# Designing a minibinder for ferrous iron transport protein A

The surface to be covered on ferrous iron transport protein A, from Erysipelotrichaceae, combines strands with neighboring helices and mixes hydrophobic side chains with positively charged ones. Our binder has 93 residues. Nothing here has been made or tested; structures and binding outcomes alike are computed.

Target sequence: MTTLSTIEIGQTVEVKKLDLDEATALRLQSLGMIIGTKITVLARKGKGTMIIDLRKTRFALGPSITEHIEVEHV

Starting binder: ELLNLEKIAEKLLKKFKDEIDDNPDDIWKLKAIIPFKSKKGKDVIKLIFRNQNGNPMIFVIEDGKLVMITLYNVETGDKSIMIPDGFSISDVQ

Co-folded model of the target and the binder:
Amino acid sequence: MTTLSTIEIGQTVEVKKLDLDEATALRLQSLGMIIGTKITVLARKGKGTMIIDLRKTRFALGPSITEHIEVEHV
Amino acid sequence: ELLNLEKIAEKLLKKFKDEIDDNPDDIWKLKAIIPFKSKKGKDVIKLIFRNQNGNPMIFVIEDGKLVMITLYNVETGDKSIMIPDGFSISDVQ
Repeated sequence: MTTLSTIEIGQTVEVKKLDLDEATALRLQSLGMIIGTKITVLARKGKGTMIIDLRKTRFALGPSITEHIEVEHV
Repeated sequence: ELLNLEKIAEKLLKKFKDEIDDNPDDIWKLKAIIPFKSKKGKDVIKLIFRNQNGNPMIFVIEDGKLVMITLYNVETGDKSIMIPDGFSISDVQ
């Protein structure tokens, strides 16, 4: 099992599971983060925030979120 | 004890703008505070800032928790979204 929080800058991965509270999971899904979606890690900021690209939208996600998004290398 | 939404908005901007906005020269001004009740009965507040180029940054607060920040570039159509780690607005008072 691999979480988004461990993915190196520049890698593209596929979403496998959102192991988050229901409200947060639904919000991410409504924004396009559904099972099978590709994510590219663009950058990291100093407090563990991860900057990603998902369907041409830039997301800034905190570590409590990225630690609970299961992904697979593509 | 008076809820000062403008003061809260400025503190939230200071805390989060650098997480979502890559341009350090941007100057953000609060333009609107929009309270409403969501379809599911949640108390929602939108805080709308705009920079010198007219680009909006919108903070969405639901039941006292900051749940999302969006940034939209009106010239390019680029969108950025931040989902903050469970942040309560009571923490900035």

The binder's fifth strand pairs with target Arg58 and Ala60, while its first helix and the following loop meet target Lys45. Every change is to the binder, and each variant is built on and compared with the incumbent, the best design so far.

## Variant 1

What is your estimate: does changing leucine 2 to glutamate, isoleucine 20 to leucine and lysine 29 to glutamate strengthen, weaken or preserve binding?

Prediction: It strengthens binding, and all three changes carry forward.

In the first helix, Ile20 only grazes target Lys45, whereas Leu20 gains a backbone hydrogen bond with target Arg58. Positions 2 and 29 have no steady target contact either way, though their added negative charge may suit this basic surface.

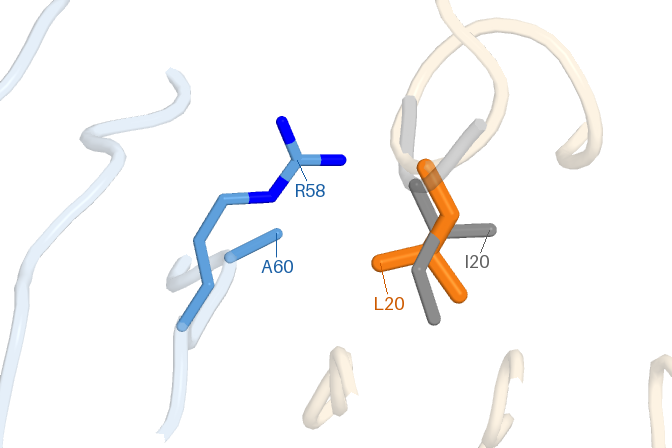
Isoleucine 20 to leucine near target Arg58 and Ala60, with the old side chain gray, the new orange and target residues blue. The close-ups each come from a single predicted structure, whose polar contacts are dashed; the text counts only contacts that most of the models share.

## Variant 2

Does the binder bind better with methionine 82 to tyrosine and aspartate 85 to serine?

Prediction: No, worse.

Strand position 82 still rests on target Ala60. In the following loop, Ser85 keeps aspartate's hydrogen bond to target Ser64 but loses its packing against Gly62 and Ser64, a possible cost.

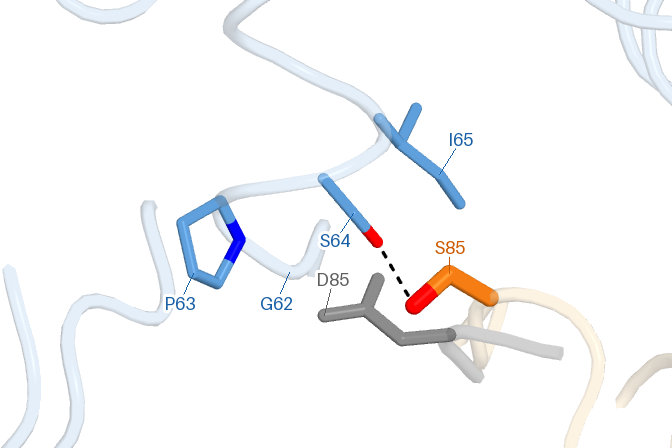
Aspartate 85 to serine beside target Gly62, Ser64 and Ile65.

## Variant 3

True or false: with glutamate 19 to leucine and aspartate 22 to alanine, the binder falls behind the incumbent.

Prediction: True, it binds less well.

Leu19 gives up glutamate's backbone hydrogen bond with target Lys45 and its hydrogen bond to Thr49. Ala22, being uncharged, forfeits aspartate's salt bridges to target Lys45 and Arg58. Either loss could matter.

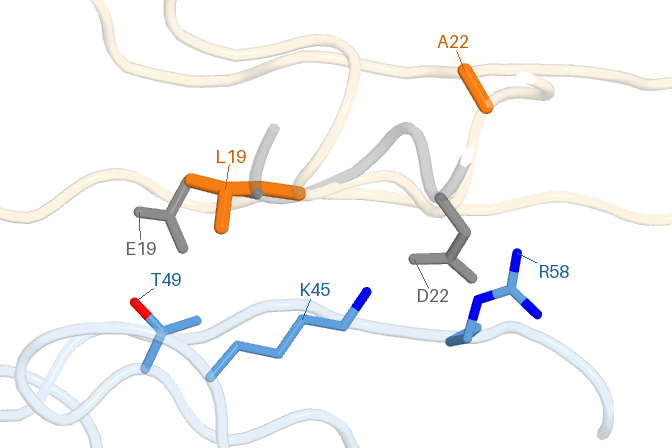
Glutamate 19 to leucine and aspartate 22 to alanine near target Lys45, Thr49 and Arg58.

## Variant 4

Would you expect aspartate 18 to alanine and glutamate 62 to glutamine to strengthen, weaken or preserve binding?

Prediction: They weaken it.

Ala18 retains the backbone hydrogen bond with target Lys45. On the third strand, neutral Gln62 only brushes target Arg27, where glutamate forms a salt bridge, making that lost charge the likelier cause.

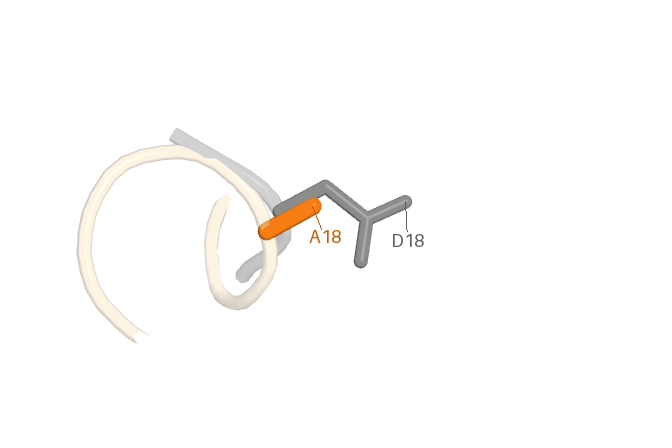
Aspartate 18 to alanine, with no target residue close enough to draw.

## Variant 5

Is binding better with aspartate 22 to glutamate and isoleucine 83 to tyrosine?

Prediction: No, far worse.

No reliable bound arrangement emerges, so new contacts cannot be read. The incumbent's Ile83 nestles among target Arg27, Leu28, Leu61 and Ile65, where tyrosine may be too bulky. The longer acid at 22 could also disturb its salt bridges.

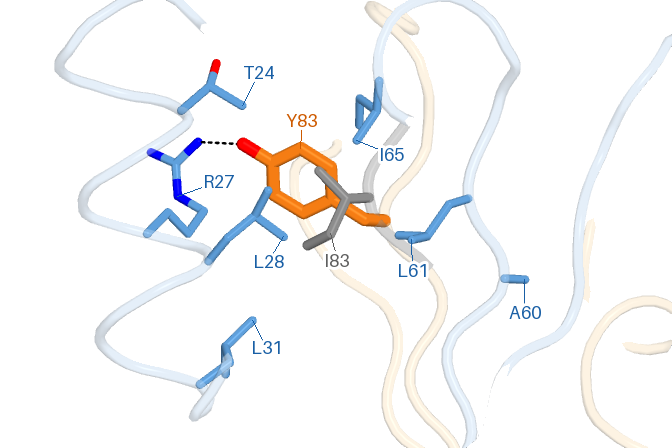
Isoleucine 83 to tyrosine among target Arg27, Leu28, Leu61 and Ile65.

## Variant 6

True or false: aspartate 21 to tyrosine with aspartate 22 to glutamate leaves binding below the incumbent's.

Prediction: True, binding is weaker.

Tyr21 adds packing against target Arg58, but Glu22 loses both salt bridges, and binder Leu20 loses its hydrogen bond. Charge alone seems insufficient at 22; length probably matters too.

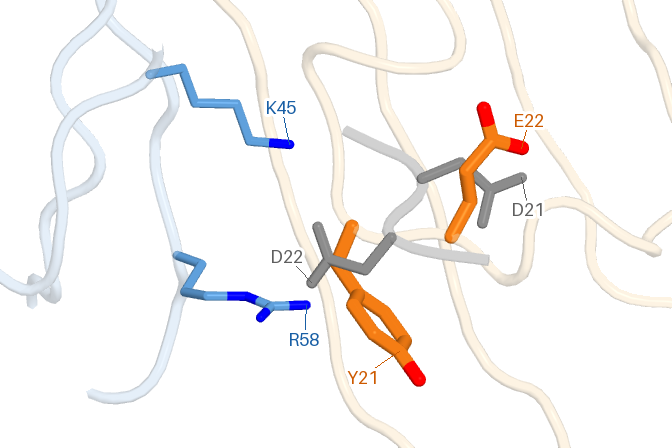
Aspartate 21 to tyrosine and aspartate 22 to glutamate near target Lys45 and Arg58.

## Variant 7

Do glutamate 62 to aspartate, methionine 82 to valine and isoleucine 83 to valine strengthen, weaken or preserve binding?

Prediction: They weaken it greatly.

The binder's placement becomes uncertain. All three side chains shorten, perhaps falling short of target Arg27, Ala60 and the hydrophobic pocket, respectively.

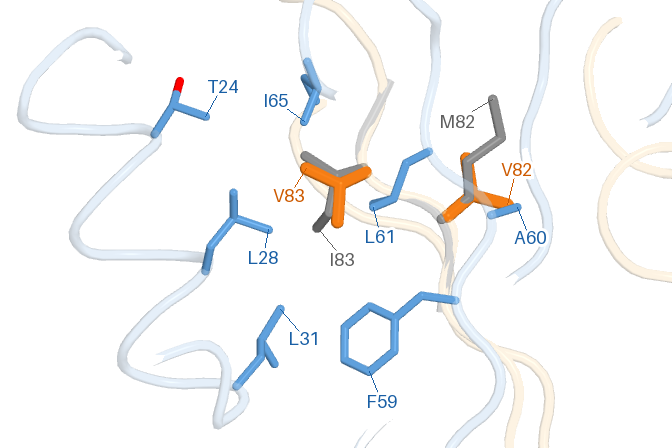
Methionine 82 and isoleucine 83 to valine near target Leu28, Ala60 and Leu61.

## Variant 8

Does binding improve with glutamate 19 to tryptophan, aspartate 22 to glutamine and aspartate 85 to valine?

Prediction: No, it worsens.

Trp19 trades the hydrogen bond to target Thr49 for packing on Lys45 and Thr49. Gln22 loses the salt bridges, and Val85 exchanges its hydrogen bond to target Ser64 for contact with Ile65. These losses could mask a useful ring.

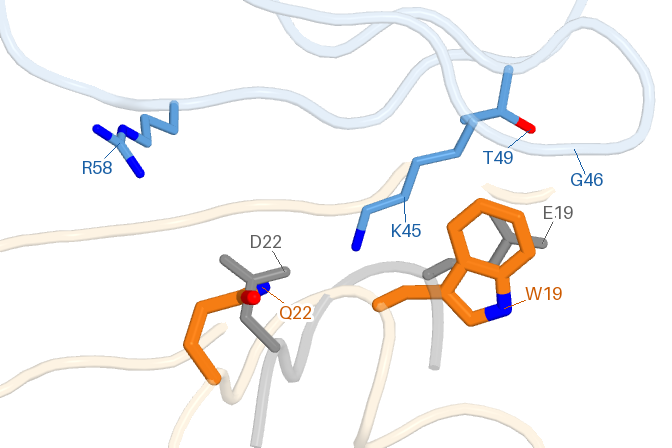
Glutamate 19 to tryptophan and aspartate 22 to glutamine near target Lys45, Thr49 and Arg58.

## Variant 9

True or false: aspartate 18 to arginine, leucine 20 to phenylalanine and aspartate 22 to serine reduce binding.

Prediction: True, it declines.

Positions 18 and 20 lose their backbone hydrogen bonds and merely skim target Lys45, while Ser22 has no lasting contact. Removing two acids and adding a base plausibly suits this positive patch poorly.

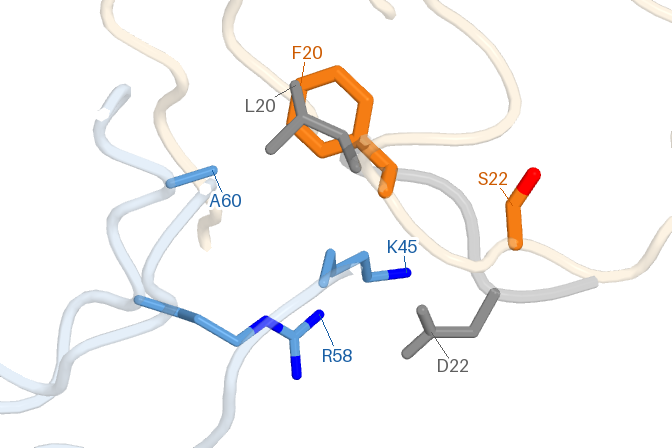
Leucine 20 to phenylalanine and aspartate 22 to serine near target Lys45 and Arg58.

## Variant 10

What is your estimate for aspartate 18 to glutamate, isoleucine 83 to alanine and aspartate 85 to glycine: stronger, weaker or unchanged binding?

Prediction: Much weaker.

The modelled complex is too uncertain to interpret. Alanine would leave Ile83's pocket largely empty, and glycine has no side chain to offer target Ser64, but neither effect is isolated.

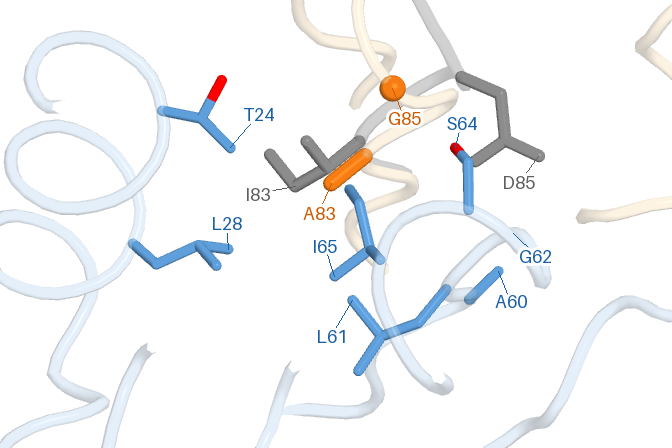
Isoleucine 83 to alanine and aspartate 85 to glycine near target Leu28, Leu61 and Ser64.

## Variant 11

Does the binder do better with aspartate 18 to serine, leucine 20 to methionine and aspartate 85 to asparagine?

Prediction: No, far worse.

Ser18 and Asn85 preserve hydrogen bonds with target Lys45 and Ser64, but Met20 loses hold of target Arg58. Binder Glu19 also loses its hydrogen bonds and Asp22 its bridge to Arg58, suggesting that this whole stretch shifts.

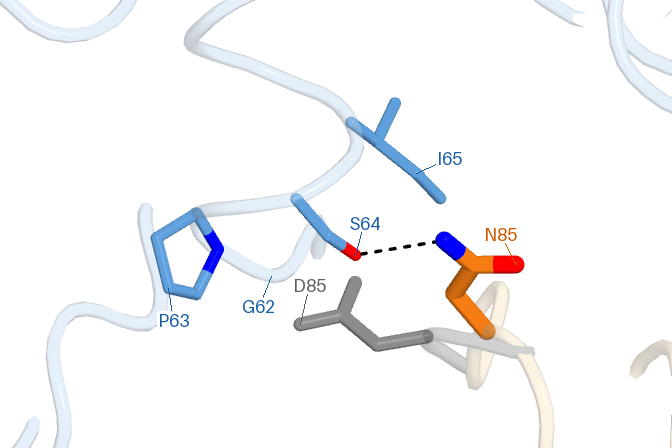
Aspartate 85 to asparagine beside target Gly62, Ser64 and Ile65.

## Variant 12

True or false: with aspartate 22 to asparagine and isoleucine 81 to proline, the binder no longer matches the incumbent.

Prediction: True, it binds far less well.

Ile81 covers target Leu31, Thr57 and Phe59; proline keeps only Phe59. It also lacks a backbone NH, which probably explains why strand pairing with target Arg58 disappears. Asn22 replaces its salt bridges with a hydrogen bond to target Lys45.

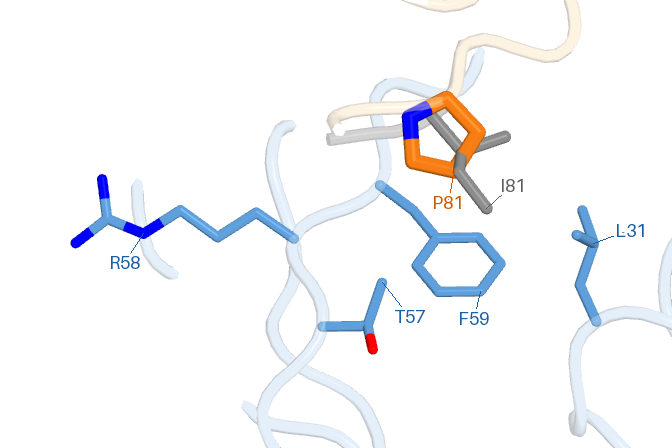
Isoleucine 81 to proline near target Leu31, Thr57, Arg58 and Phe59.

## Variant 13

Would you expect glutamate 19 to tyrosine and proline 84 to methionine to strengthen, weaken or preserve binding?

Prediction: They strengthen it greatly, and both join the incumbent.

Tyr19 keeps the backbone hydrogen bond with target Lys45 and trades the bond to Thr49 for packing against both residues, much as tryptophan does. Met84, like proline, hardly reaches the target, but restoring a backbone NH may help the strand settle. Binder Ile83 takes over target Leu31 from Met68, while Leu20 and Ser80 lose hydrogen bonds to target Arg58. Neither change can claim the credit alone.

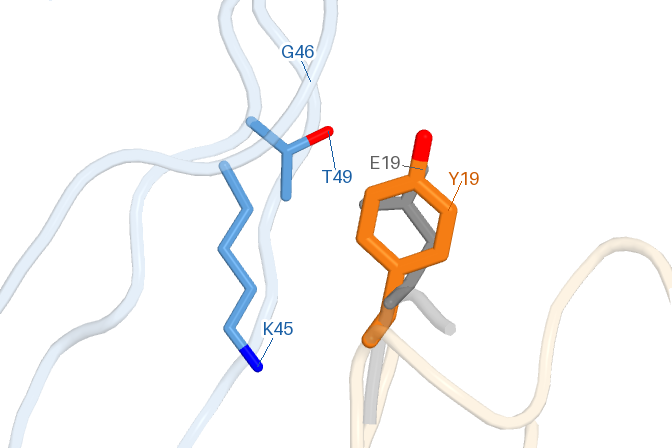
Glutamate 19 to tyrosine beside target Lys45, Gly46 and Thr49.

## Variant 14

Is binding better with lysine 15 to arginine and methionine 82 to leucine?

Prediction: No, far worse.

Position 15 has no steady target contact either way, and Leu82 still lies against target Ala60. The contacts leave this drop unexplained.

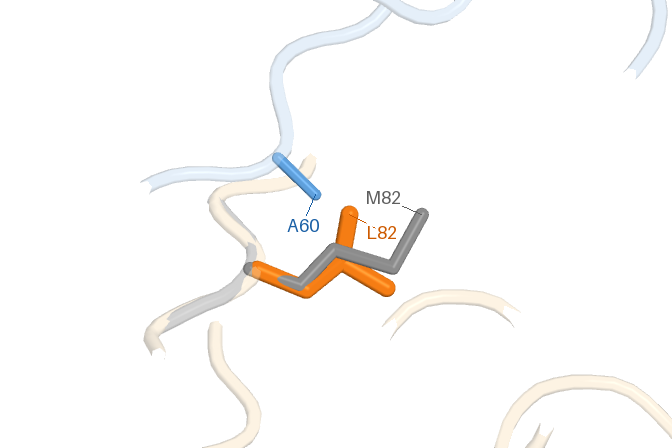
Methionine 82 to leucine beside target Ala60.

## Variant 15

True or false: isoleucine 69 to alanine with tyrosine 72 to isoleucine costs binding.

Prediction: True, and heavily.

Neither fourth-strand position steadily touches the target, before or after. Smaller side chains may undermine the binder's own fold.

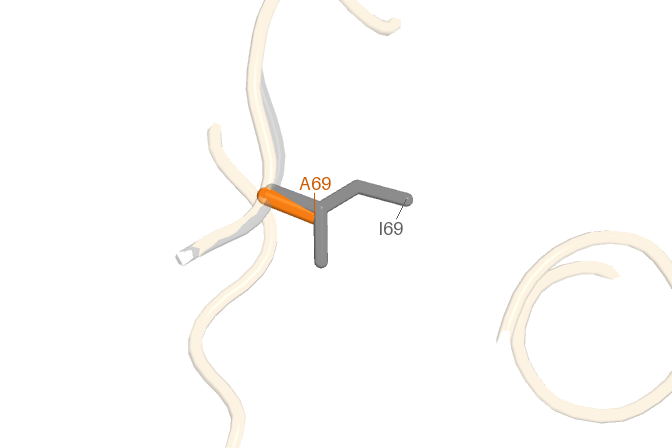
Isoleucine 69 to alanine, with no target residue near enough to show.

## Variant 16

Do methionine 82 to leucine and methionine 84 to proline strengthen, weaken or preserve binding?

Prediction: They weaken it sharply.

Leu82 retains target Ala60, but with proline restored, target Leu31 passes from binder Ile83 back to Met68. This fits a role for Met84, though Leu82 confounds the comparison.

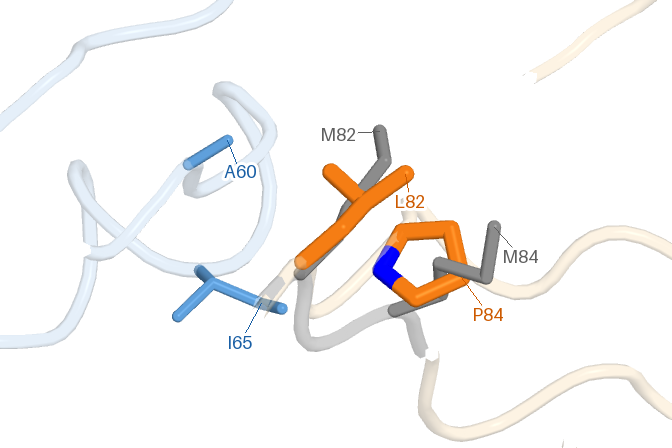
Methionine 82 to leucine and methionine 84 to proline near target Ala60 and Ile65.

## Variant 17

Does binding improve with aspartate 18 to glycine, tyrosine 19 to aspartate and methionine 82 to leucine?

Prediction: No, it is much worse.

Backbone hydrogen bonds with target Lys45 survive, but the ring's packing on Lys45 and Thr49 vanishes. Glycine may also loosen the helix, and Leu82 remains a suspect.

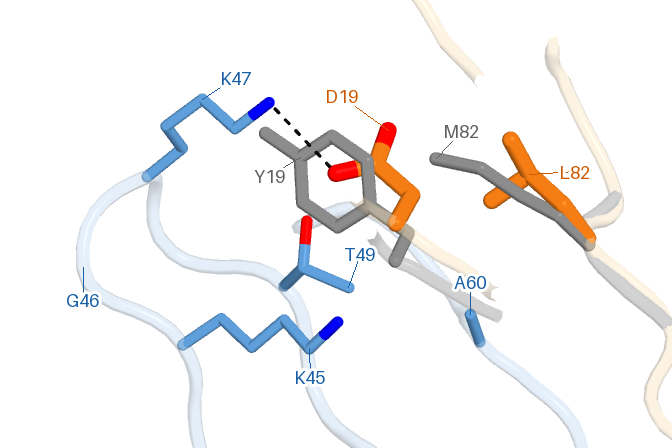
Tyrosine 19 to aspartate and methionine 82 to leucine near target Lys45, Thr49 and Ala60.

## Variant 18

True or false: tyrosine 19 to aspartate, asparagine 53 to histidine and methionine 82 to leucine put the binder behind the incumbent.

Prediction: True, far behind.

Loop position 53 stays out of steady contact. The ring's packing is lost again, and hydrogen bonds regained with target Arg58 apparently cannot offset the combined changes.

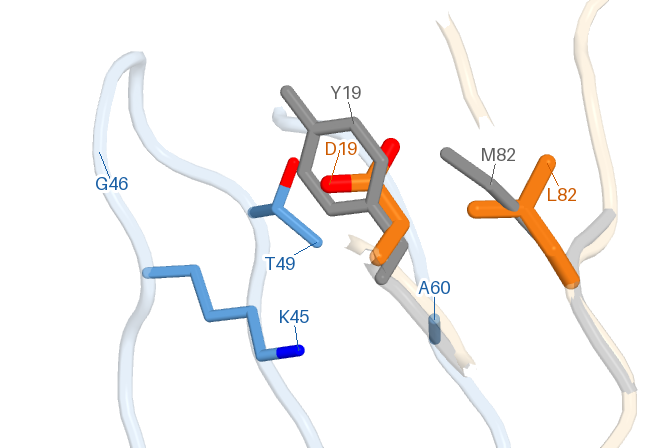
Tyrosine 19 to aspartate and methionine 82 to leucine, with target Lys45, Gly46, Thr49 and Ala60.

## Variant 19

What is your estimate for serine 80 to valine, methionine 82 to leucine and glycine 86 to proline: stronger, weaker or unchanged binding?

Prediction: Far weaker.

Val80 packs against target Arg58, which serine only grazes, and position 86 makes no steady contact. The contacts offer no explanation, but every variant carrying Leu82 fares badly, hinting that unbranched methionine fits better.

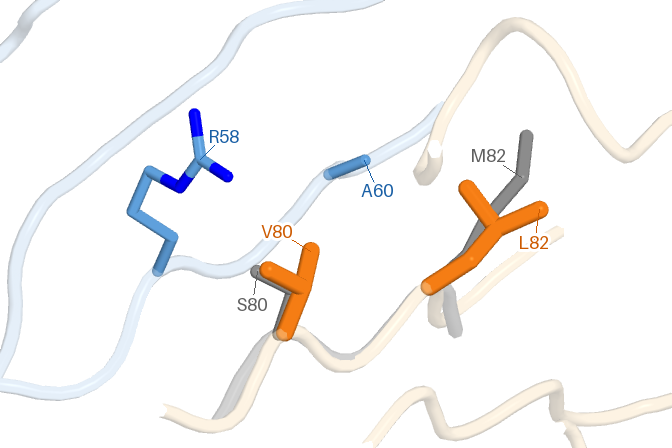
Serine 80 to valine and methionine 82 to leucine near target Arg58 and Ala60.

## What this target wants

The best design is variant 13, carrying Glu2, Tyr19, Leu20, Glu29 and Met84. It is predicted to bind far better than the start, with a confidently modelled interface.

Final binder: EELNLEKIAEKLLKKFKDYLDDNPDDIWELKAIIPFKSKKGKDVIKLIFRNQNGNPMIFVIEDGKLVMITLYNVETGDKSIMIMDGFSISDVQ

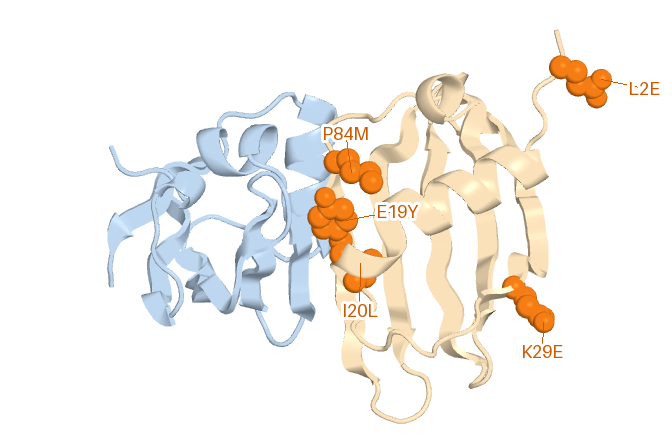
The final complex, with the target pale blue, the binder pale orange and side chains that differ from the start as orange spheres.

The predictions favor a binder strand paired with target Arg58 and Ala60. Along it, they favor isoleucine at 81 over target Leu31, Thr57 and Phe59, methionine at 82 against Ala60, and isoleucine at 83 in the pocket lined by Leu28, Leu31, Leu61 and Ile65.

Around that core, they favor Asp22 bridging target Lys45 and Arg58, Glu62 meeting target Arg27, and Asp85 bonding to target Ser64. Tyr19, lying over target Lys45 and Thr49, is favored together with Met84.

Although no change is tested singly, the predictions argue against resizing Ile83, replacing Met82, putting proline in the pairing strand, neutralizing or resizing the salt-bridging acids, and trimming residues that may support the binder's fold.